The target was a PqqD family protein from Desulfuromonas.

Target sequence: MKKSQCLEVRFARQPSFVGREVAGEFILVPIIRRSEDVDCIYNLNEVGALIWQLLDGQRTAAEIGEQIVSEFEVDPARAEADLLELLQQLESVGAITPV

Starting binder sequence: GKILKEEFEEALKEFIKRIRDALRDFYEDDEEIPYFFRIISSPNKIVFEISFKGKEFRAEIEEFDDPEEAVQLLIEEFKEFIKEEVEER

The two are predicted to dock like this:
Amino acid sequence: MKKSQCLEVRFARQPSFVGREVAGEFILVPIIRRSEDVDCIYNLNEVGALIWQLLDGQRTAAEIGEQIVSEFEVDPARAEADLLELLQQLESVGAITPV
Amino acid sequence: GKILKEEFEEALKEFIKRIRDALRDFYEDDEEIPYFFRIISSPNKIVFEISFKGKEFRAEIEEFDDPEEAVQLLIEEFKEFIKEEVEER
């Protein structure tokens, strides 16, 4: 998927992942497990956790990027690149899907 | 079981804090950059994967007797990776 095309995509969190705070960190945990002996978790930092909350199927990636720039006063091109990288990672593990 | 999961959870909390601190030391002006990492733990295997700023790191420890020792080895390997990335700047 080209980066410019990804910016126009709306993504939604998959119900198979739940987010929760553990030990002061924001953790994504897949609900479906292979067995009780396997634990799989994904850690997000503060900016990643905000992005996760904004992935509600109603916002395009571009709109999320604009909010990140506004709230964190970071360079727009850098915020865009980092956002797209995070979205690719979340999609690759099945935590979000285009809608 | 419970014993293995409790030991993993204690080591995981420390591991997350150490990873966060290492990243903050490396990206002082970039602490607002989103990052995402994965930890997969089973009785015989622990995997740590992270991608950030176009860099990828993956480490895997298998067939270990002590989960805390395995996590410590992963932390040491990650710190070496971060040190090399800083030196390339």
């Amino acid at each position: 998927m080209k980066k410019s095309q990804c910016l126009e995509v709306r993504f939604a969190r998959q119900p198979s992942f739940v987010g929760r705070e553990v030990a002061g960190e924001f953790i994504l945990v897949p609900i479906i497990r292979r067995s009780e002996d396997v634990d799989c978790i994904y850690n997000l930092n503060e900016v990643g956790a905000l992005i996760w909350q904004l992935l509600d199927g109603q916002r395009t990636a571009a709109e999320i990027g604009e909010q990140i720039v506004s709230e964190f006063e970071v360079d727009p091109a850098r915020a865009e690149a980092d956002l797209l990288e995070l979205l690719q990672q979340l999609e690759s593990v099945g935590a979000i899907t285009p809608v | 079981g419970k014993i293995l999961k409790e030991e993993f959870e204690e080591a995981l909390k420390e591991f997350i804090k150490r990873i966060r601190d290492a990243l903050r030391d490396f990206y002082e002006d970039d602490e607002e950059i989103p990052y995402f990492f994965r930890i997969i733990s089973s009785p015989n295997k622990i995997v740590f994967e992270i991608s950030f700023k176009g860099k990828e790191f993956r480490a895997e420890i298998e067939e270990f007797d002590d989960p805390e020792e395995a996590v410590q080895l992963l932390i040491e390997e990650f710190k070496e990776f971060i040190k090399e990335e800083v030196e390339e700047r």

All structures and outcomes described here were computed, and none has been tested experimentally.

## Round 1: position 35

The starting minibinder served as the first template, the design against which replacements were judged. The first replacement was Y to M at position 35, in a binder loop, where tyrosine had rested against the target's N45 and made a backbone hydrogen bond to it. The change was predicted to diminish binding, and the template was kept. No reliable bound arrangement emerged, so the loss could not be traced to a particular contact.

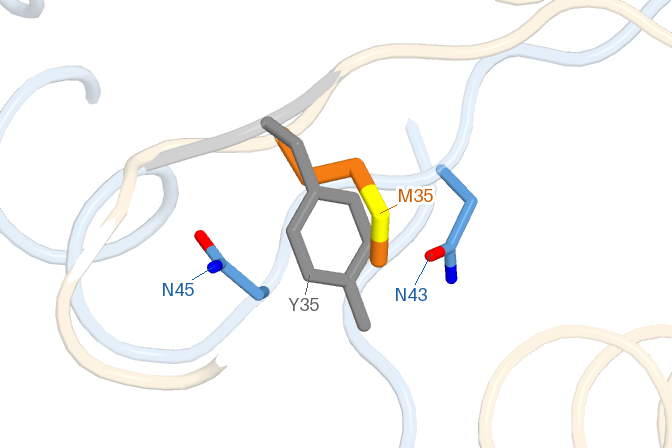
Y to M at binder position 35 near target N43 and N45, with the old side chain in gray, the new one in orange and target residues in blue. Dashes in these pictures mark polar contacts in a single prediction; a bond that most other predictions lack is treated as absent in the text.

## Round 2: positions 12 and 35

L to E at position 12, in the binder's first helix, was combined with Y to F at position 35. The leucine had packed against target I41, and the tyrosine against target N45. The predicted effect was negative, and neither replacement was retained. Again the complex could not be modelled with confidence. A charge beside the nonpolar I41 may have been costly, but the two effects could not be separated.

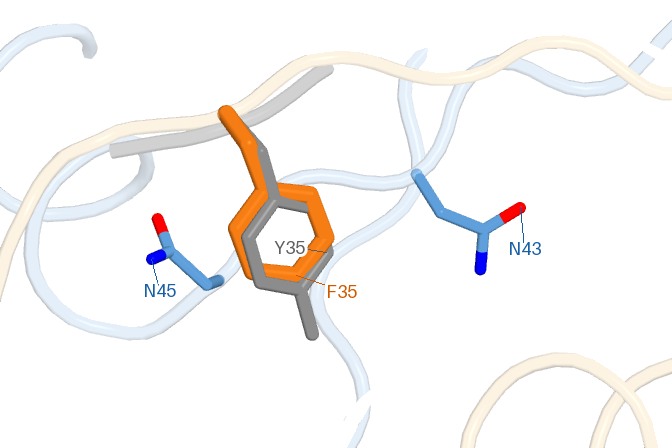
Y to F at binder position 35, with target N43 and N45.

## Round 3: position 41

The next replacement was S to L at position 41, in the binder's first strand, where serine had paired its backbone with that of target D39. Predicted binding was essentially unchanged, so the template stood. Leucine preserved the hydrogen bond, which uses only main-chain atoms, and binder F8 picked up a contact with target I41 to no evident benefit.

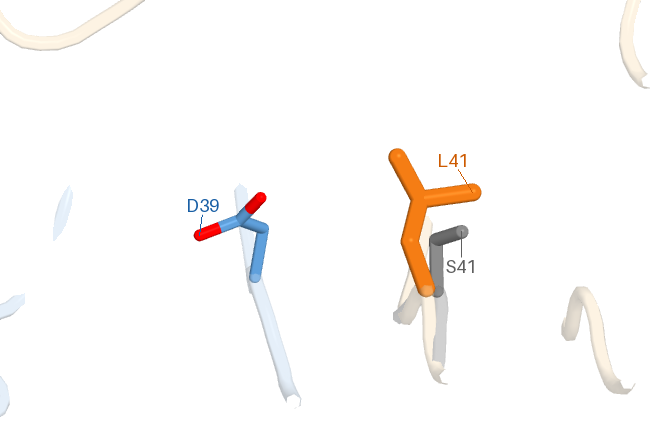
S to L at binder position 41, with target D39.

## Round 4: position 35

Y to S at position 35 removed the ring that had lain against target N45. Affinity was expected to stay about level, and tyrosine was kept. Serine only grazed target N43, L44 and N45, while binder E32 lost touch with target V74. The ring thus seemed dispensable in this template, and the contacts did not explain why serine fared better than methionine.

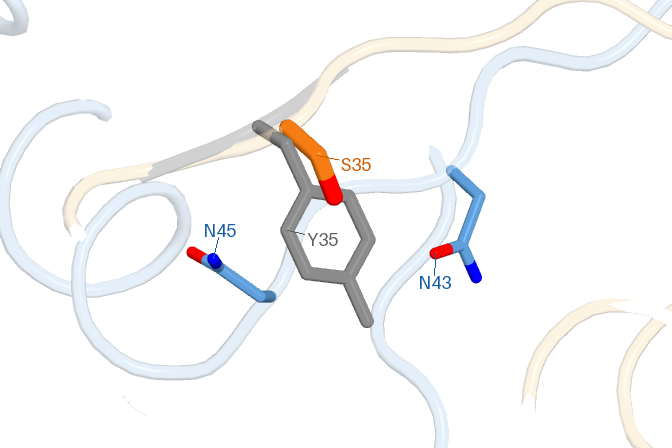
Y to S at binder position 35, with target N43 and N45.

## Round 5: positions 32 and 52

E to L at position 32 was paired with F to I at position 52. The binder's loop glutamate had touched target V74, and the phenylalanine, in the second strand, had only skimmed target E85. The predicted effect was neutral, and the pair was set aside. L32 reached target F72 as well as V74, while I52 remained at the fringe. Either the extra nonpolar contact was worth little or the second replacement offset it.

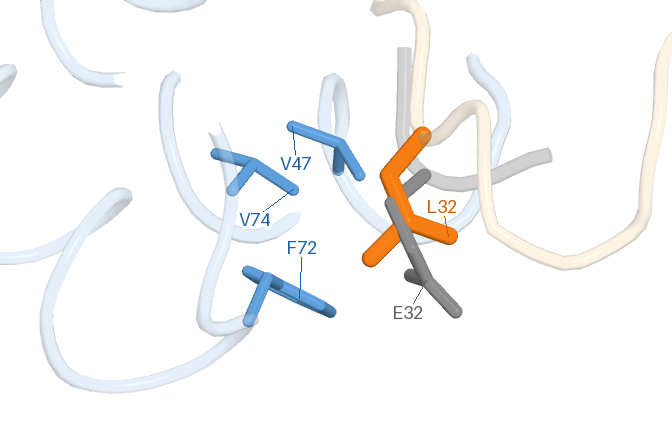
E to L at binder position 32, with target V47, F72 and V74.

## Round 6: position 32

E to Y at position 32 exchanged the acid beside target V74 for an aromatic residue. This was predicted to boost binding, and the variant became the template. Y32 lay against target V47, F72 and V74, a nonpolar patch that a broad ring probably covered better than a charged side chain could. Elsewhere, binder E9 formed a salt bridge with target R20, binder I16 met target V22, and binder Y35 paired its backbone with that of target N45.

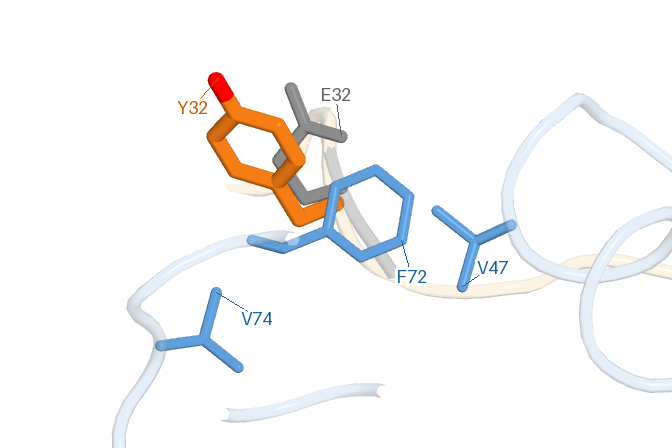
E to Y at binder position 32, with target V47, F72 and V74.

## Round 7: positions 31 and 40

E to R at position 31 came with I to K at position 40. The binder's loop glutamate had made no lasting target contact, while the strand isoleucine had packed against target C40. There was no clear predicted gain or loss, and the template remained. The binder shifted, with R31 brushing the target around N45 to V47 and F72, and K40 lying against target D39. New contacts, including a hydrogen bond from binder Y32 to target D82, may have been balanced by losses at target V22, A23 and V47.

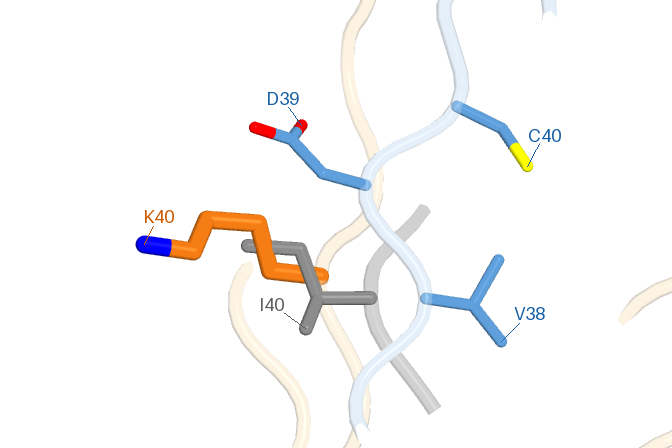
I to K at binder position 40, with target V38, D39 and C40.

## Round 8: position 37

F to V at position 37 altered a residue in the binder's first strand that had both packed against target N43 and hydrogen-bonded to its backbone. The replacement was predicted to impair binding severely and was discarded. No dependable placement of the binder was found. Valine generally suits strands, so the loss of the large ring, supporting either the interface or the binder's own fold, was the likelier cause.

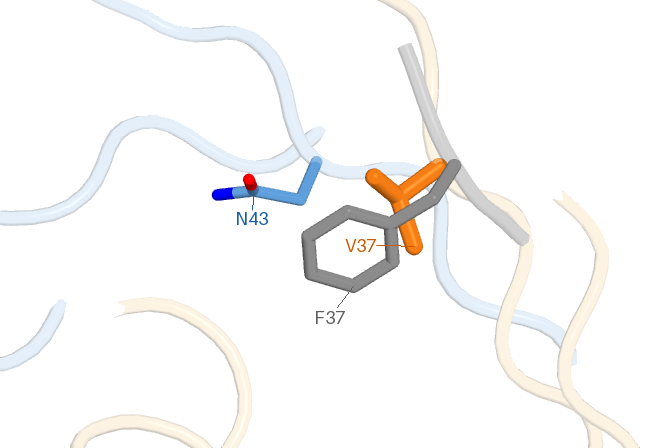
F to V at binder position 37, with target N43.

## Round 9: position 34

The replacement was P to L at position 34, where the binder's loop proline had touched target V47, I51 and D82. A large predicted gain followed, making this the new template. Leucine kept V47 and D82, gave up I51 and reached target L86. Binder Y32 added contacts with target R78 and D82, including a hydrogen bond to the latter, although binder F36 lost target V93. The longer side chain probably fitted better among the target's helices, and release of proline's backbone constraint may have let the loop settle.

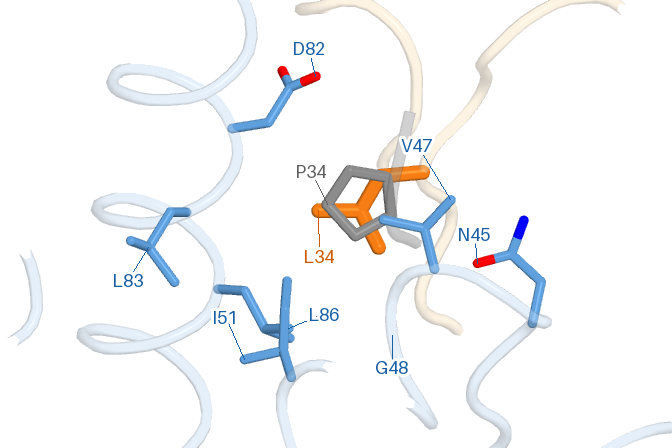
P to L at binder position 34, with target residues including V47, I51, D82 and L86.

## Round 10: position 35

Y to M at position 35 was tried in the new template. Here tyrosine had packed against target E25 and N45, hydrogen-bonding to E25 and, through its backbone, to N45. The change was expected to reduce affinity sharply and was not adopted. Methionine made only glancing contact with target N43, and binder contacts with target A23, D37 and Q89 disappeared. Tyrosine had apparently taken on a larger role, including a bond to E25 that methionine could not reproduce.

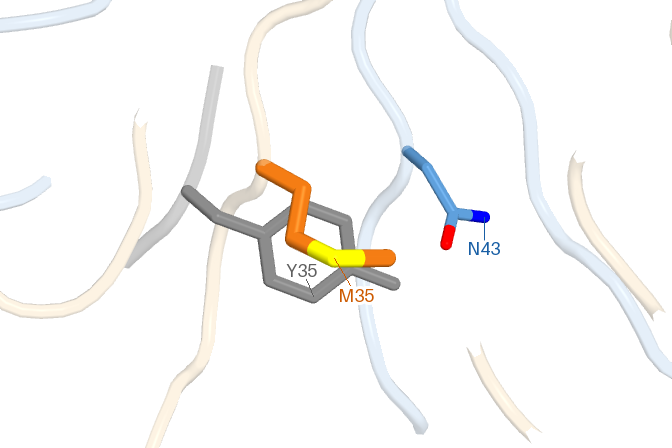
Y to M at binder position 35 near target N43, with the old binder overlaid on the new pose.

## Round 11: positions 5 and 36

K to R at position 5 accompanied F to V at position 36. The lysine, in the binder's opening loop, had lacked a steady partner, whereas the strand phenylalanine had touched target Y42, L44, L86, Q89 and L90. The pair was predicted to improve binding, and both entered the template. R5 formed a salt bridge with target D39, while V36 retained only target L44 and L86. The new charge pair may have helped, as may valine's preference for strands, but neither replacement was tested alone.

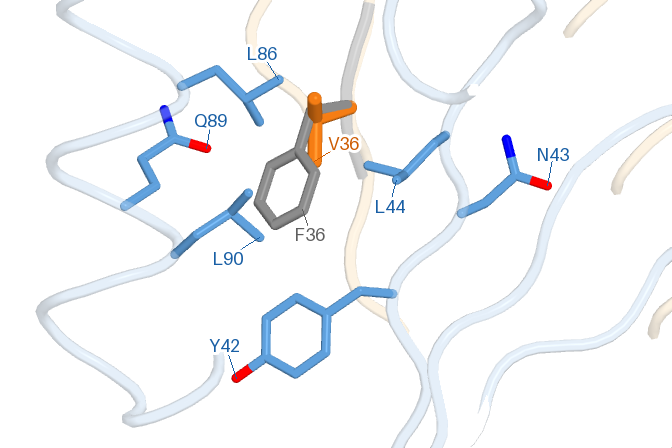
F to V at binder position 36, with target residues including Y42, L44, L86, Q89 and L90.

## Round 12: position 35

Y to M at position 35 was applied to this template, in which tyrosine still engaged target E25 and N45. The predicted effect was strongly negative, and tyrosine stayed. The binder moved, and M35 paired its backbone with target N43 instead. Binder R20 and D29 gained contacts, but binder I3 and L4 came away from target V29, and I3 also left target V18. This suggested that tyrosine helped to hold the whole binder in register.

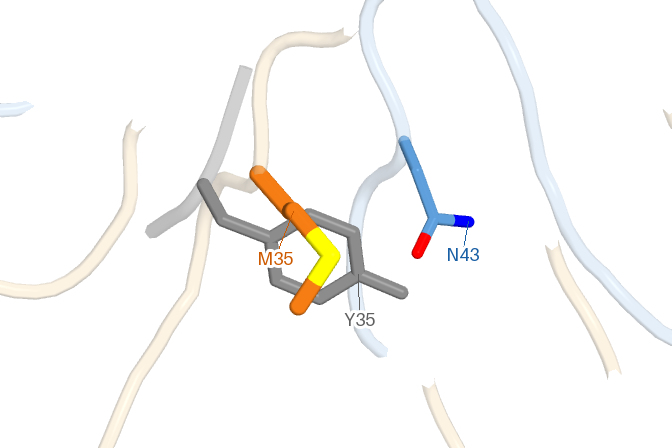
Y to M at binder position 35 near target N43, with the earlier binder superimposed on the new pose.

## Round 13: positions 13 and 42

K to F at position 13 was made together with S to Y at position 42. The binder's helical lysine had lain against target V22 and A23, and the strand serine had scarcely reached target D37 and V38. A large predicted loss left the template in place. F13 kept only V22, Y42 packed against V38, and binder I3 and L4 again lost their hold on target V18 and V29. Either bulky ring might have disturbed the fit.

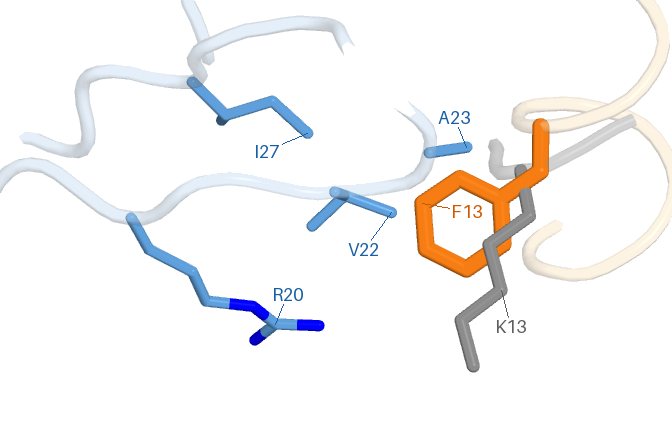
K to F at binder position 13, with target R20, V22, A23 and I27.

## Round 14: positions 35 and 42

Y to M at position 35 was combined with S to Y at position 42, replacing the binder's link to target E25 and N45 and its slight contact with target D37 and V38. The pair was predicted to diminish binding greatly and was dropped. Y42 met target V38, but M35 only skirted target N43 to N45, and the binder's first helix lost contacts with target V22, A23 and I41. Methionine alone had produced a large predicted loss, so the part played by Y42 remained uncertain.

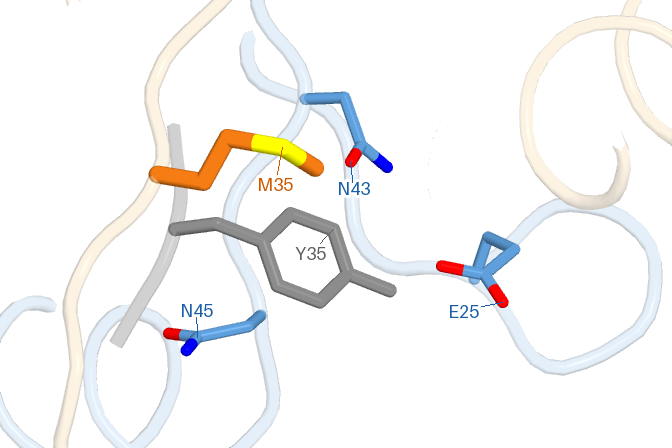
Y to M at binder position 35, with target E25, N43 and N45.

## Round 15: position 39

I to A at position 39 shortened a binder strand residue that had packed against target I41 and paired with its backbone. Affinity was expected to fall steeply, and isoleucine was retained. The variant had no convincing bound arrangement. Alanine probably left a gap in the nonpolar packing, and its weaker preference for strands may have loosened the pairing.

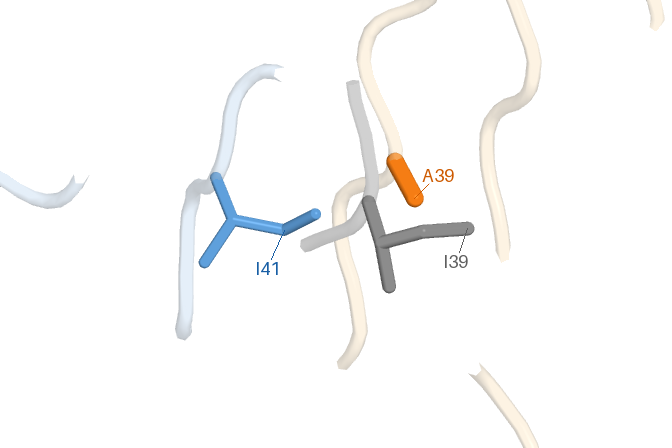
I to A at binder position 39, with target I41.

## Round 16: position 41

S to L at position 41 was revisited, with the binder's serine still paired to the backbone of target D39. This time it was predicted to impair binding, and the template was kept. The backbone bond survived, while binder S51 lost its hydrogen bond to target Q89. Leucine added no contact in either template, but the local contacts did not explain why it carried a cost only here.

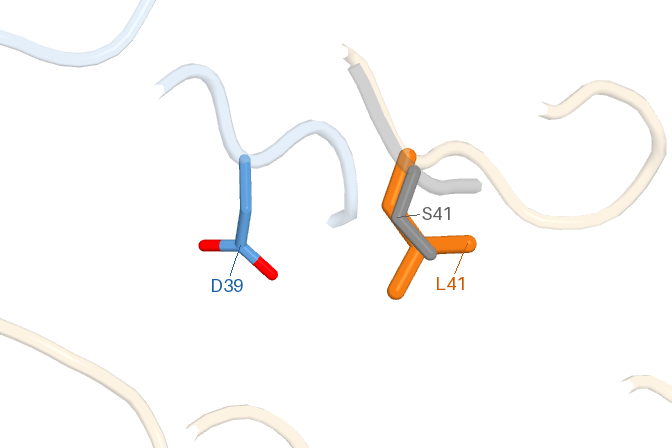
S to L at binder position 41, with target D39.

## Round 17: position 32

Y to E at position 32 restored the binder's original residue. Tyrosine had contacted target V47, F72, V74, R78 and D82, with a hydrogen bond to D82. The predicted loss was large, and the reversal was rejected. Glutamate barely reached V47, and a new contact between binder R20 and target E25 did not compensate. The acid probably left the nonpolar patch uncovered and may have been repelled by D82.

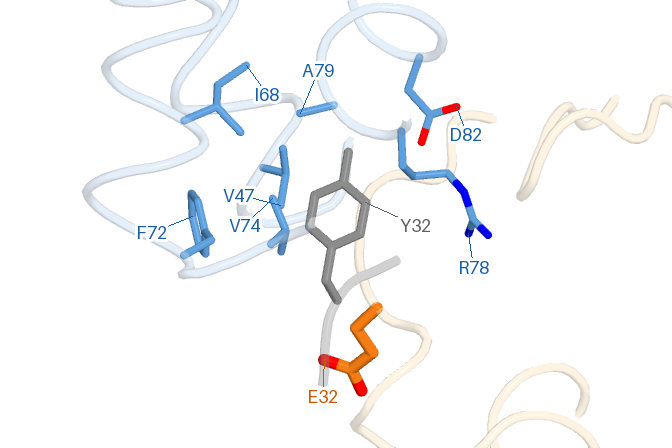
Y to E at binder position 32, with target residues including V47, F72, V74, R78 and D82.

## What the target favored

The best design was the template from round 11, carrying K to R at position 5, E to Y at position 32, P to L at position 34 and F to V at position 36. Its interface was modelled with confidence, and it was predicted to bind far better than the starting design.

Final binder sequence: GKILREEFEEALKEFIKRIRDALRDFYEDDEYILYVFRIISSPNKIVFEISFKGKEFRAEIEEFDDPEEAVQLLIEEFKEFIKEEVEER

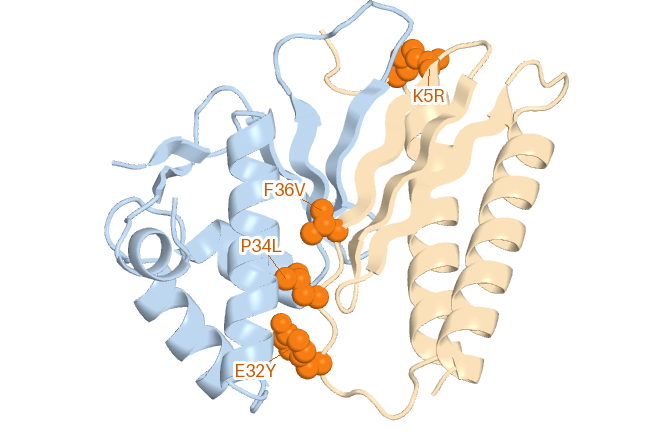
The final complex, with the target in pale blue, the binder in pale orange and side chains that differ from the start as orange spheres.

The predictions favored a binder strand paired with the backbone of target D39, I41 and N43, with a large ring at binder position 37 and a branched nonpolar side chain at 39. In the preceding loop, they favored tyrosine at 32 to cover target V47, F72 and V74 and bond to D82, leucine at 34 to reach target L86, and tyrosine at 35 to link target E25 and N45. Arginine at 5, opposite target D39, and valine at 36, against target L44 and L86, were supported only as a pair.

The predictions argued against an acid at binder position 32, methionine at 35, smaller side chains at 37 or 39, and leucine at 41 in the final setting. Glutamate at 12, phenylalanine at 13 and tyrosine at 42 appeared only in unfavorable pairs, which made them suspect without establishing their individual cost.